# Minibinder variants against oncomodulin-1-like

The target is oncomodulin-1-like from Elasmobranchii.

Target sequence: MQVLLATALDSVDHERITMKITDFLAAGDVAAALAECKDPGSFQLKKFCKTSGLAKKSVKEIEQIFAILDDNKSGFIEKSELRSFLQYFVPQARKLSDSEMDSFVSAGDADGDGKINLSEFQNLLTT

Starting binder sequence: PSEEERRRRRRRFLRLFSVQAYYILLEGEAENKEERLDRLGEEYLREGSEEARRLLRRAVELFRRAIRTGDERYAREAERLLAQ

Here is the predicted structure of the unmutated complex.
Amino acid sequence: MQVLLATALDSVDHERITMKITDFLAAGDVAAALAECKDPGSFQLKKFCKTSGLAKKSVKEIEQIFAILDDNKSGFIEKSELRSFLQYFVPQARKLSDSEMDSFVSAGDADGDGKINLSEFQNLLTT
Amino acid sequence: PSEEERRRRRRRFLRLFSVQAYYILLEGEAENKEERLDRLGEEYLREGSEEARRLLRRAVELFRRAIRTGDERYAREAERLLAQ
Repeated sequence: MQVLLATALDSVDHERITMKITDFLAAGDVAAALAECKDPGSFQLKKFCKTSGLAKKSVKEIEQIFAILDDNKSGFIEKSELRSFLQYFVPQARKLSDSEMDSFVSAGDADGDGKINLSEFQNLLTT
Repeated sequence: PSEEERRRRRRRFLRLFSVQAYYILLEGEAENKEERLDRLGEEYLREGSEEARRLLRRAVELFRRAIRTGDERYAREAERLLAQ
């Protein structure tokens, strides 16, 4: 707990103000979405997006969220970046299982390259 | 940093607390919810500005009441308080 909190605070305290995913969402909605998928293997992207409010974000907001998740700025969300997906909402959240990461990529990866680009990501959140 | 920027940083800091406190409340049959809430509160109080600490103390009490009574209205009040 303390190490993760200190790291998050250091990022805010030592960098310019940057957007976080939670800036777009209500605290109670985020907490409810996390509670619904607390058990390993129980994460379902569409349900998470609906409960958290991500499914209702504008195209521009989704682009900003994609930029936050695209940690290495490759233009893609790679499978390895998905392991920490829930931790972008709360640092203490669990990591996704391998099967959950596979399902996430499989749902968004229309061209079969094992990655999710912005267009695929927008389609995932809005369908 | 400007006063507006300082306010935005404070709101973000307190919002992260709100999500975590709300998550503790919403966990199913988890025991020691109040102890976990108090530990979370202590961590944020250690790092917060004077203004953030004043709001945090009130918010921790409201979340504690929500846990004890099962009345989520206290948690919604805490969220509104911290969003100011």

All structures and binding effects described here were predicted by computation, and none was measured.

## Arg15 to Leu and Leu40 to Met

Mutating the starting binder's Arg15 to Leu and Leu40 to Met lowered predicted affinity. Arg15, in helix 1, had hydrogen-bonded to the backbone of target Thr22 and Leu25, while Leu40, in helix 2, had no stable contact. The variant could not be placed reliably on the target. Leucine's inability to make those bonds is a plausible cause, although the mutations were not separated. The starting design remained the current lead.

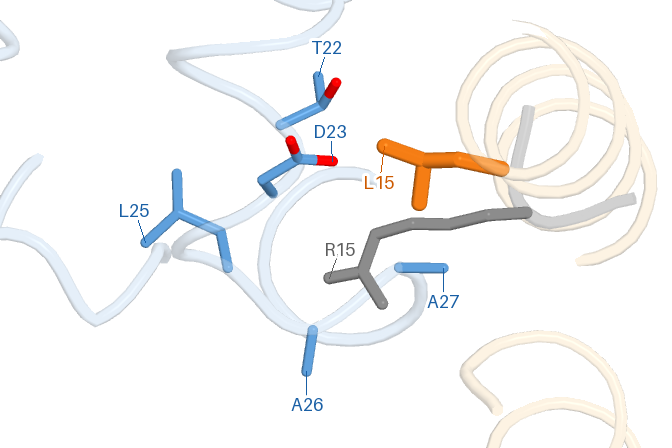
Arg15 to Leu, with the old side chain in gray, the new one in orange, and target residues including Thr22 and Leu25 in blue. Throughout, dashed lines are the polar contacts of just the one model drawn; some don't hold up in repeat predictions, and the text doesn't count them.

## Tyr44 to Phe

Tyr44 to Phe was predicted to be tolerated, with essentially no change. The tyrosine, in helix 2, only grazed target Leu5, and the phenylalanine made no lasting contact. Elsewhere, binder Tyr22 gained packing with target Ala27 while binder Gln20 lost it with target Val90. The hydroxyl appeared to matter little, and the mutation was not kept.

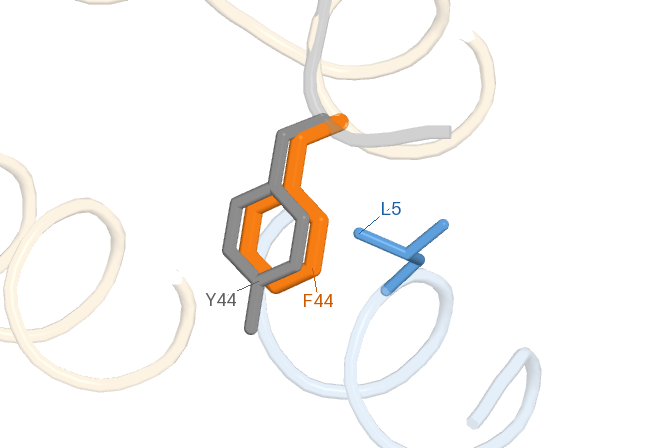
Tyr44 to Phe, shown with target Leu5.

## Leu40 to Phe and Glu43 to Asp

Computed binding went down when Leu40 became Phe and Glu43 became Asp. Neither helix 2 residue had touched the target consistently, yet the variant's binding mode was uncertain. The contacts do not explain this loss.

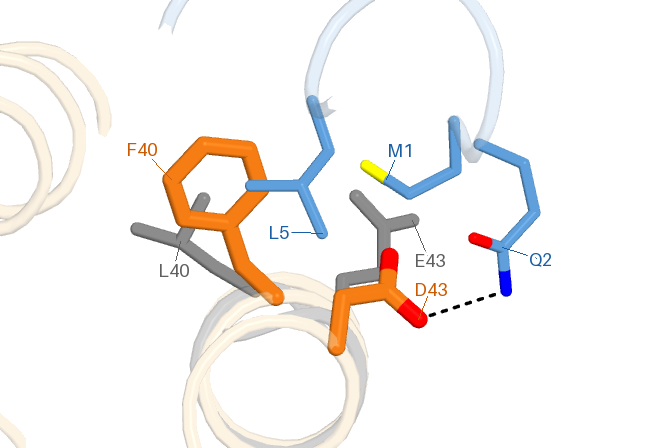
Leu40 to Phe and Glu43 to Asp, shown with target Met1, Gln2 and Leu5.

## Arg9 to Lys and Gln20 to Ser

Arg9 to Lys with Gln20 to Ser, both in helix 1, gave a predicted loss. Arg9 had only brushed target Glu15, but Gln20 had rested against target Val90 and hydrogen-bonded to Gln92. No dependable complex emerged. Lysine preserves the charge, so the likelier explanation is that serine was too short to reach that target loop.

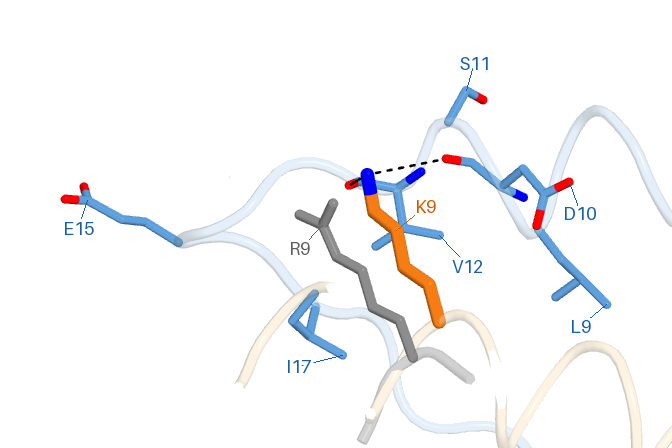
Arg9 to Lys, with target residues including Val12, Glu15 and Ile17.

## Phe13 to Tyr and Val19 to Ala

The modelled interface improved with Phe13 to Tyr and Val19 to Ala. Both lie in helix 1, but position 13 made no stable contact before or after. Val19 had touched target Ala27 and Val30, whereas Ala19 touched only Ala27. The binder shifted, bringing its Tyr22 against target Ala27 and moving the packing of its Gln20 from target Val90 to Gln92. A smaller side chain may have let the helix settle better, though Tyr13 could also have contributed. This variant became the current lead.

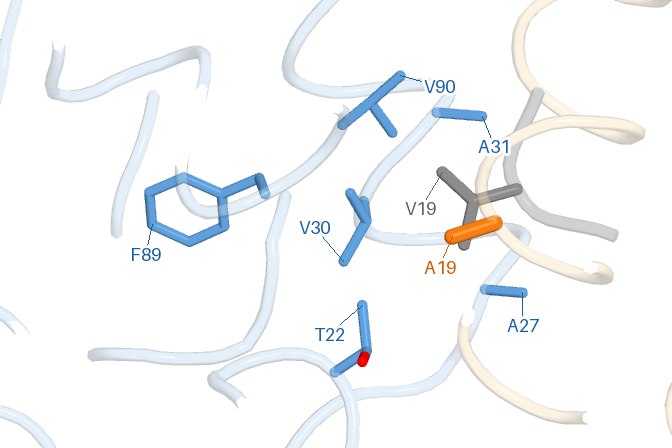
Val19 to Ala, with target residues including Ala27 and Val30.

## Ser18 to Gly and Glu79 to Leu

Ser18 to Gly combined with Glu79 to Leu was predicted to be severely damaging. Ser18, in helix 1, had just reached target Ala27. Glu79, in helix 4, had lain against target Ala26 and Ala27 and hydrogen-bonded to the Ala27 backbone. The variant found no convincing position on the target. Leucine cannot replace that bond and glycine tends to destabilize helices, so either could have been responsible.

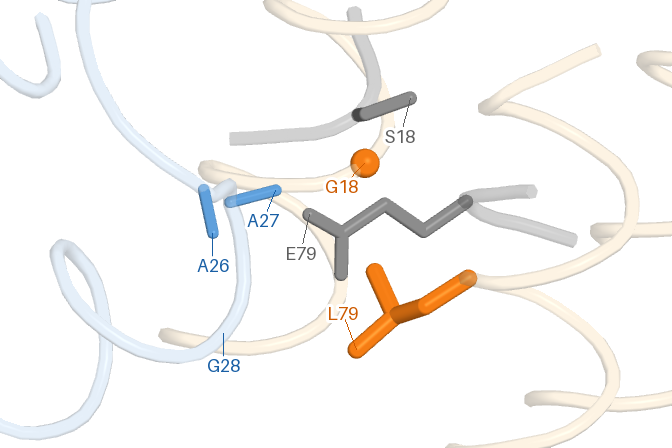
Ser18 to Gly and Glu79 to Leu, shown with target Ala26, Ala27 and Gly28.

## Tyr22 to Phe and Glu47 to Gly

Predicted affinity was lower with Tyr22 to Phe and Glu47 to Gly. In helix 1, Phe22 covered target Ala27, Gly28 and Ala31 just as the tyrosine had. Position 47, in a loop, had no persistent contact in either form. The unchanged contacts leave open whether the missing hydroxyl or the altered loop was costly.

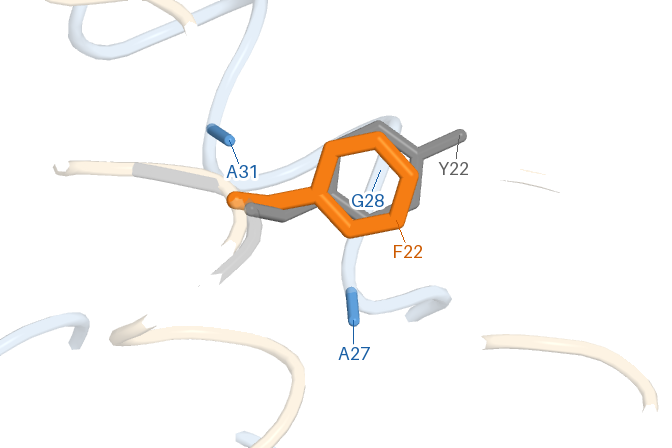
Tyr22 to Phe, shown with target Ala27, Gly28 and Ala31.

## Tyr22 to Thr

Tyr22 to Thr alone produced a large predicted loss. The ring had lain across target Ala27, Gly28 and Ala31, and without it the complex could not be modelled with confidence. Such small residues leave a fairly flat surface, which an aromatic ring probably covers much better than a short, branched side chain.

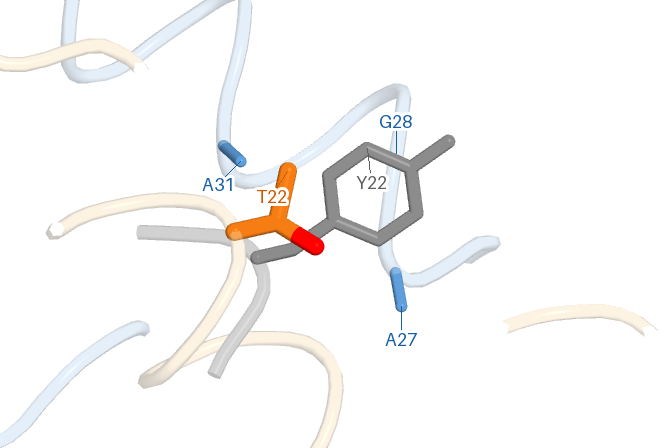
Tyr22 to Thr, shown with target Ala27, Gly28 and Ala31.

## Arg12 to Trp

With Arg12 mutated to Trp, computed binding went down sharply. This helix 1 arginine had formed a salt bridge with target Asp23, hydrogen-bonded to the Glu15 backbone and lain along Met19 and Lys20. Tryptophan instead leaned on target Glu15, Thr18 and Met19. As the binder moved, its Arg15 took up a salt bridge with target Asp23 and its Leu16 met target Thr18. These contacts apparently could not replace a long, charged side chain at position 12.

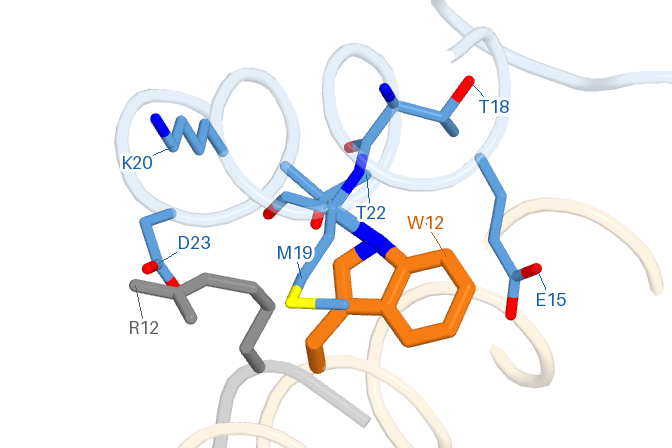
Arg12 to Trp, with target residues including Glu15, Thr18, Met19 and Asp23.

## Glu47 to Val

The modelled interface deteriorated greatly with Glu47 to Val. This loop glutamate had no regular target contact, yet the variant lacked a reliable binding mode. An effect on the binder's own shape or charge is possible, but the contacts offer no explanation.

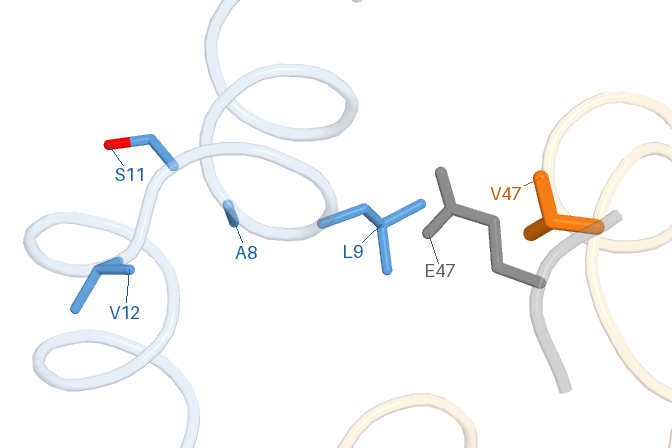
Glu47 to Val, shown with target Ala8, Leu9, Ser11 and Val12.

## Arg12 to Trp and Leu16 to Arg

Pairing Arg12 to Trp with Leu16 to Arg was predicted to be damaging, though less so than Trp12 alone. In a shifted complex, Trp12 touched target Glu15 and hydrogen-bonded to Asp23, but the original salt bridge was gone. Leu16, in helix 1, had only skimmed target Thr22, while Arg16 lay against the like-charged target Lys20. Despite that proximity, Arg16 softened the loss, perhaps by allowing a placement in which the tryptophan reached Asp23.

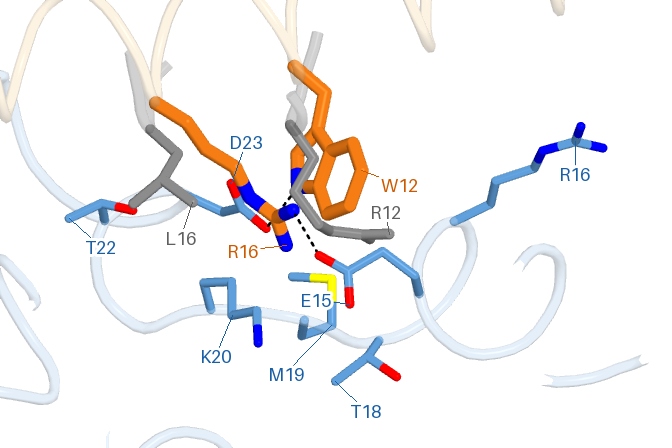
Arg12 to Trp and Leu16 to Arg, with target residues including Glu15, Lys20, Thr22 and Asp23.

## Arg12 to Leu

Predicted affinity was much lower for Arg12 to Leu, and no trustworthy complex was obtained. Leucine can make neither the salt bridge to target Asp23 nor the hydrogen bond to the Glu15 backbone. Together with the tryptophan variants, this suggested that hydrophobic packing alone was not enough here.

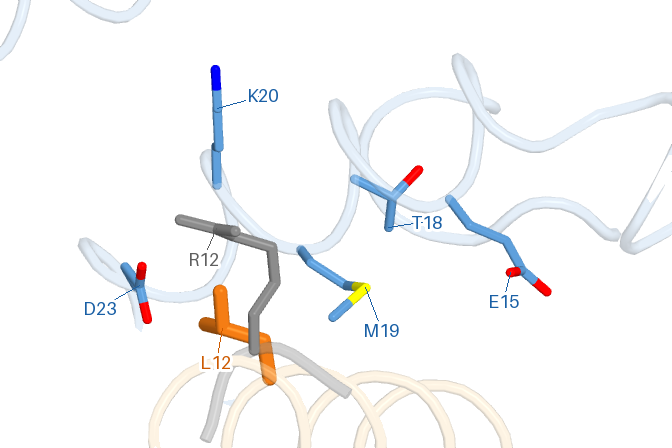
Arg12 to Leu, with target residues including Glu15, Met19, Lys20 and Asp23.

## Leu16 to Asn and Ser18 to Ala

Leu16 to Asn with Ser18 to Ala brought a predicted loss. Asn16 turned a glancing contact with target Thr22 into a hydrogen bond and also touched target Lys20. Ala18, like the serine, scarcely met target Ala27. Binder Gln20 lost its packing against target Gln92, which may have offset the new bond, but neither mutation could be singled out.

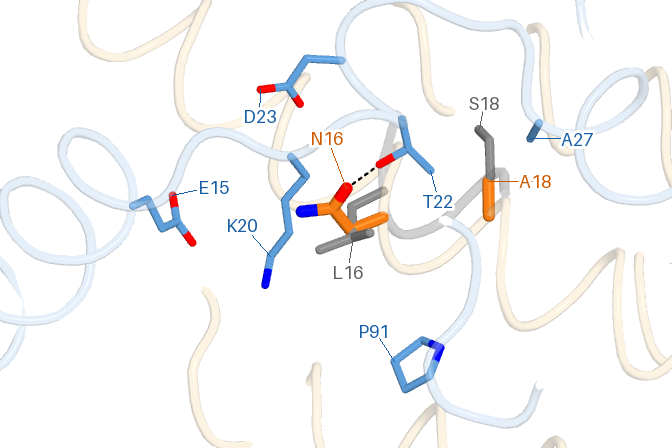
Leu16 to Asn and Ser18 to Ala, with target residues including Lys20, Thr22 and Ala27.

## Arg15 to Phe and Leu26 to Tyr

Computed binding dropped steeply with Arg15 to Phe and Leu26 to Tyr, both in helix 1. Arg15, which in the current lead hydrogen-bonded to the target Asp23 backbone, gave way to a ring against target Thr22, Ala26, Ala27 and Val30. Tyr26 kept the leucine's contact with target Ala31 and added Ala32. The binder shifted, and its Tyr23 reached target Ala35 but left Val90. Binder Arg12 also lost packing with target Asp23, as did binder Gln20 with target Pro91. The added bulk may have gained local contacts at the cost of the wider fit.

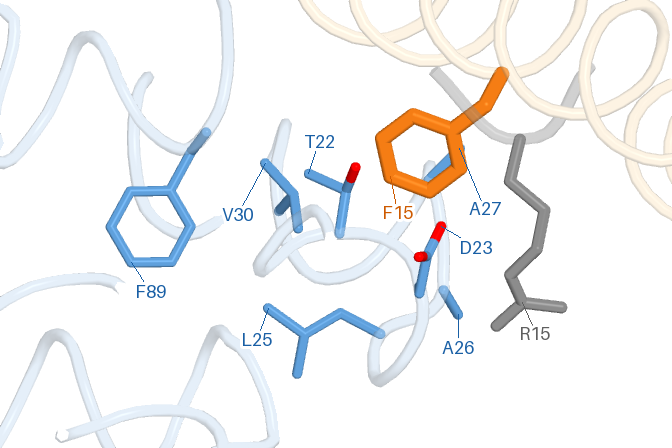
Arg15 to Phe, with target residues including Thr22, Asp23, Ala26, Ala27 and Val30.

## Ser18 to Asp

Ser18 to Asp was predicted to be highly damaging. The serine had made only marginal contact with target Ala27, yet the variant could not be positioned with any certainty. A carboxylate may be poorly accommodated beside this nonpolar residue, and aspartate is also a weak helix former.

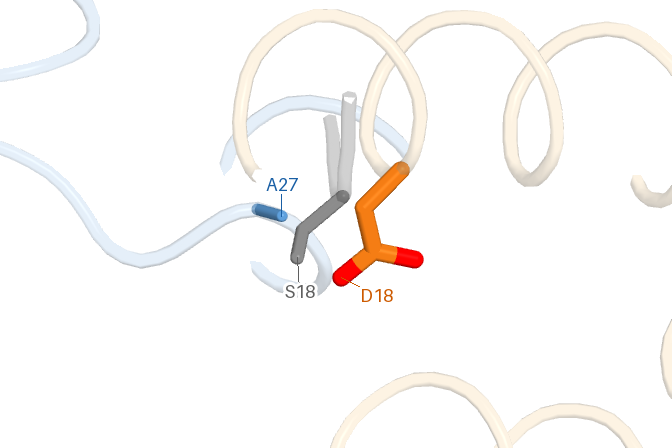
Ser18 to Asp, shown with target Ala27.

## Glu27 to Val

Glu27 to Val gave a large predicted gain. The glutamate, in the loop just after helix 1, had made no sustained contact. The binder repositioned, and Val27 settled against target Ala35 and Lys38. A small hydrophobic side chain probably suited the alanine's methyl group and the lysine's aliphatic stem, extending the interface along the target helix. This variant became the current lead.

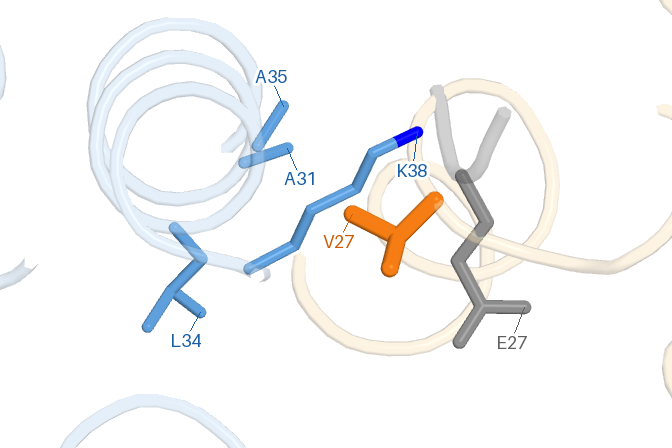
Glu27 to Val, with the old binder laid onto the new pose and target Ala31, Leu34, Ala35 and Lys38 shown.

## Leu16 to Gln and Gln20 to Glu

Leu16 to Gln with Gln20 to Glu was predicted to be advantageous. Leu16 had only brushed target Thr22 and Pro91, whereas Gln16 hydrogen-bonded to Thr22 and the Phe89 backbone. Glu20 kept the hydrogen bond to target Gln92, and its packing moved from Pro91 and Gln92 to Val90 and Pro91. The binder shifted, and its Leu26 lost contact with target Ala32. Being longer than asparagine, glutamine may have been better able to bridge separate parts of the target, although the gain belongs to the pair. Both mutations entered the current lead.

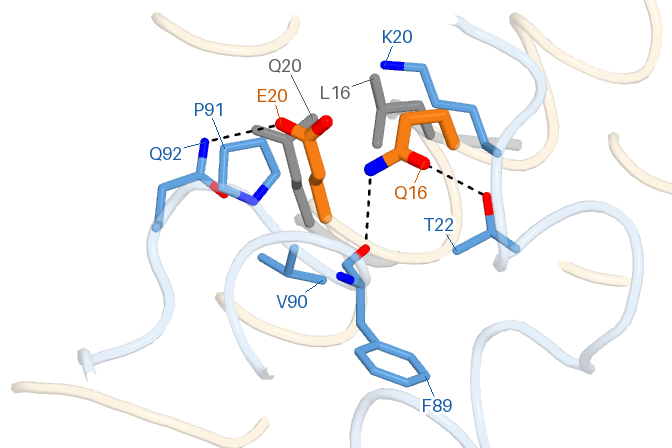
Leu16 to Gln and Gln20 to Glu, with target residues including Thr22, Phe89, Val90, Pro91 and Gln92.

## Tyr23 to Phe

Predicted affinity was about the same after Tyr23 to Phe. This helix 1 ring stayed against target Leu34, Val90, Gln92 and Ala93, losing only the hydrogen bond to the Gln92 backbone. The ring therefore seemed more important than its hydroxyl. The current lead retained tyrosine.

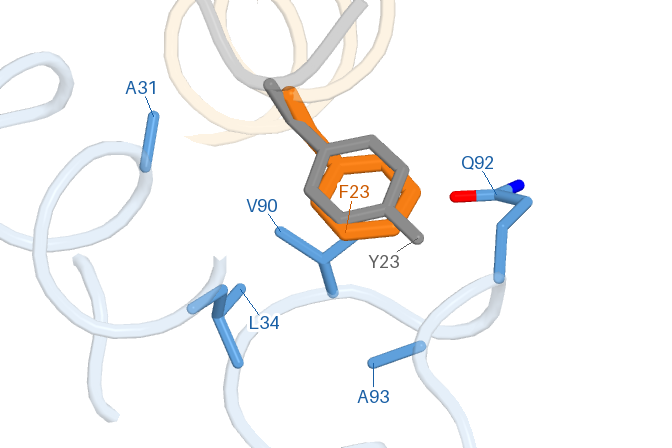
Tyr23 to Phe, with target residues including Leu34, Val90, Gln92 and Ala93.

## Glu5 to Leu and Gln16 to Glu

With Glu5 to Leu and Gln16 to Glu, the modelled interface deteriorated markedly. Position 5, early in helix 1, went from no stable contact to grazing target Glu15. Glu16 formed a salt bridge with target Lys20 but gave up the bonds to Thr22 and the Phe89 backbone. As the binder moved, its Arg12 lost packing with target Met19 and Asp23, and its Glu20 traded target Val90 for Gln92. New contacts from binder Arg15 to target Asp23 and binder Leu26 to target Ala32 did not compensate. Glutamate cannot donate a hydrogen bond as glutamine does, which may explain the loss, though Leu5 cannot be excluded.

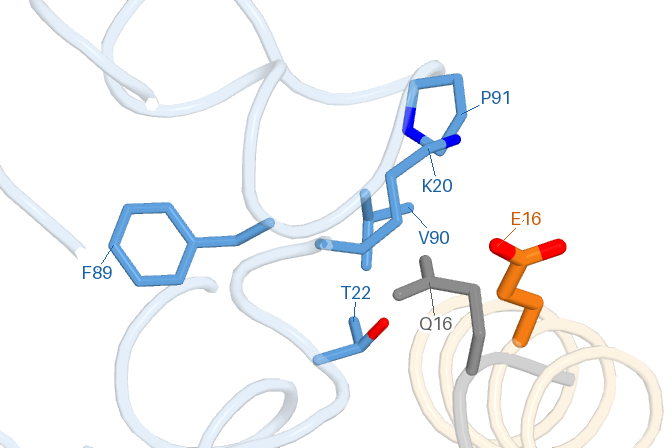
Gln16 to Glu, with target residues including Lys20, Thr22 and Phe89.

## The resulting design

The best design carried Phe13 to Tyr, Leu16 to Gln, Val19 to Ala, Gln20 to Glu and Glu27 to Val. Its interface was modelled with confidence, and its predicted affinity was much higher than that of the starting binder.

Final binder sequence: PSEEERRRRRRRYLRQFSAEAYYILLVGEAENKEERLDRLGEEYLREGSEEARRLLRRAVELFRRAIRTGDERYAREAERLLAQ

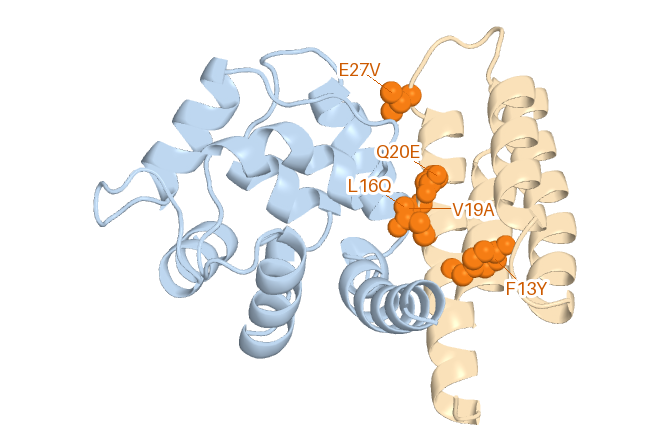
The whole final complex, with the target in pale blue, the binder in pale orange and the side chains that differ from the start as orange spheres.

## What the target wants from a binder

The predictions favor an interface carried mainly by helix 1, with polar contacts at one end and nonpolar packing at the other. At the polar end, they favor binder Arg12 for the salt bridge to target Asp23, and binder Arg15 for hydrogen bonds to the target backbone at Thr22 and Leu25. Binder Gln16, linking target Thr22 and Phe89, was favored together with binder Glu20, which reached target Val90, Pro91 and Gln92.

Further along, they favor a small residue at binder position 19 against target Ala27, though Ala19 was only tested with Tyr13. Aromatic rings suited position 22, preferably Tyr, over target Ala27, Gly28 and Ala31, and position 23, Tyr or Phe, beside target Leu34 and Val90. Binder Leu26 covered target Ala31, and Val27 against target Ala35 gave the clearest predicted gain from a single mutation. From helix 4, binder Glu79 supplied hydrogen bonds to the target backbone at Ala27 and Gly28.

The predictions argue against hydrophobic replacements for binder Arg12, Asp at position 18, Thr at 22 and Val at 47. With less certainty, because they were tested in pairs, they also disfavor hydrophobic residues at 15 or 79, Glu at 16 and Ser at 20. Added contacts did not ensure higher predicted affinity, particularly when existing ones were lost.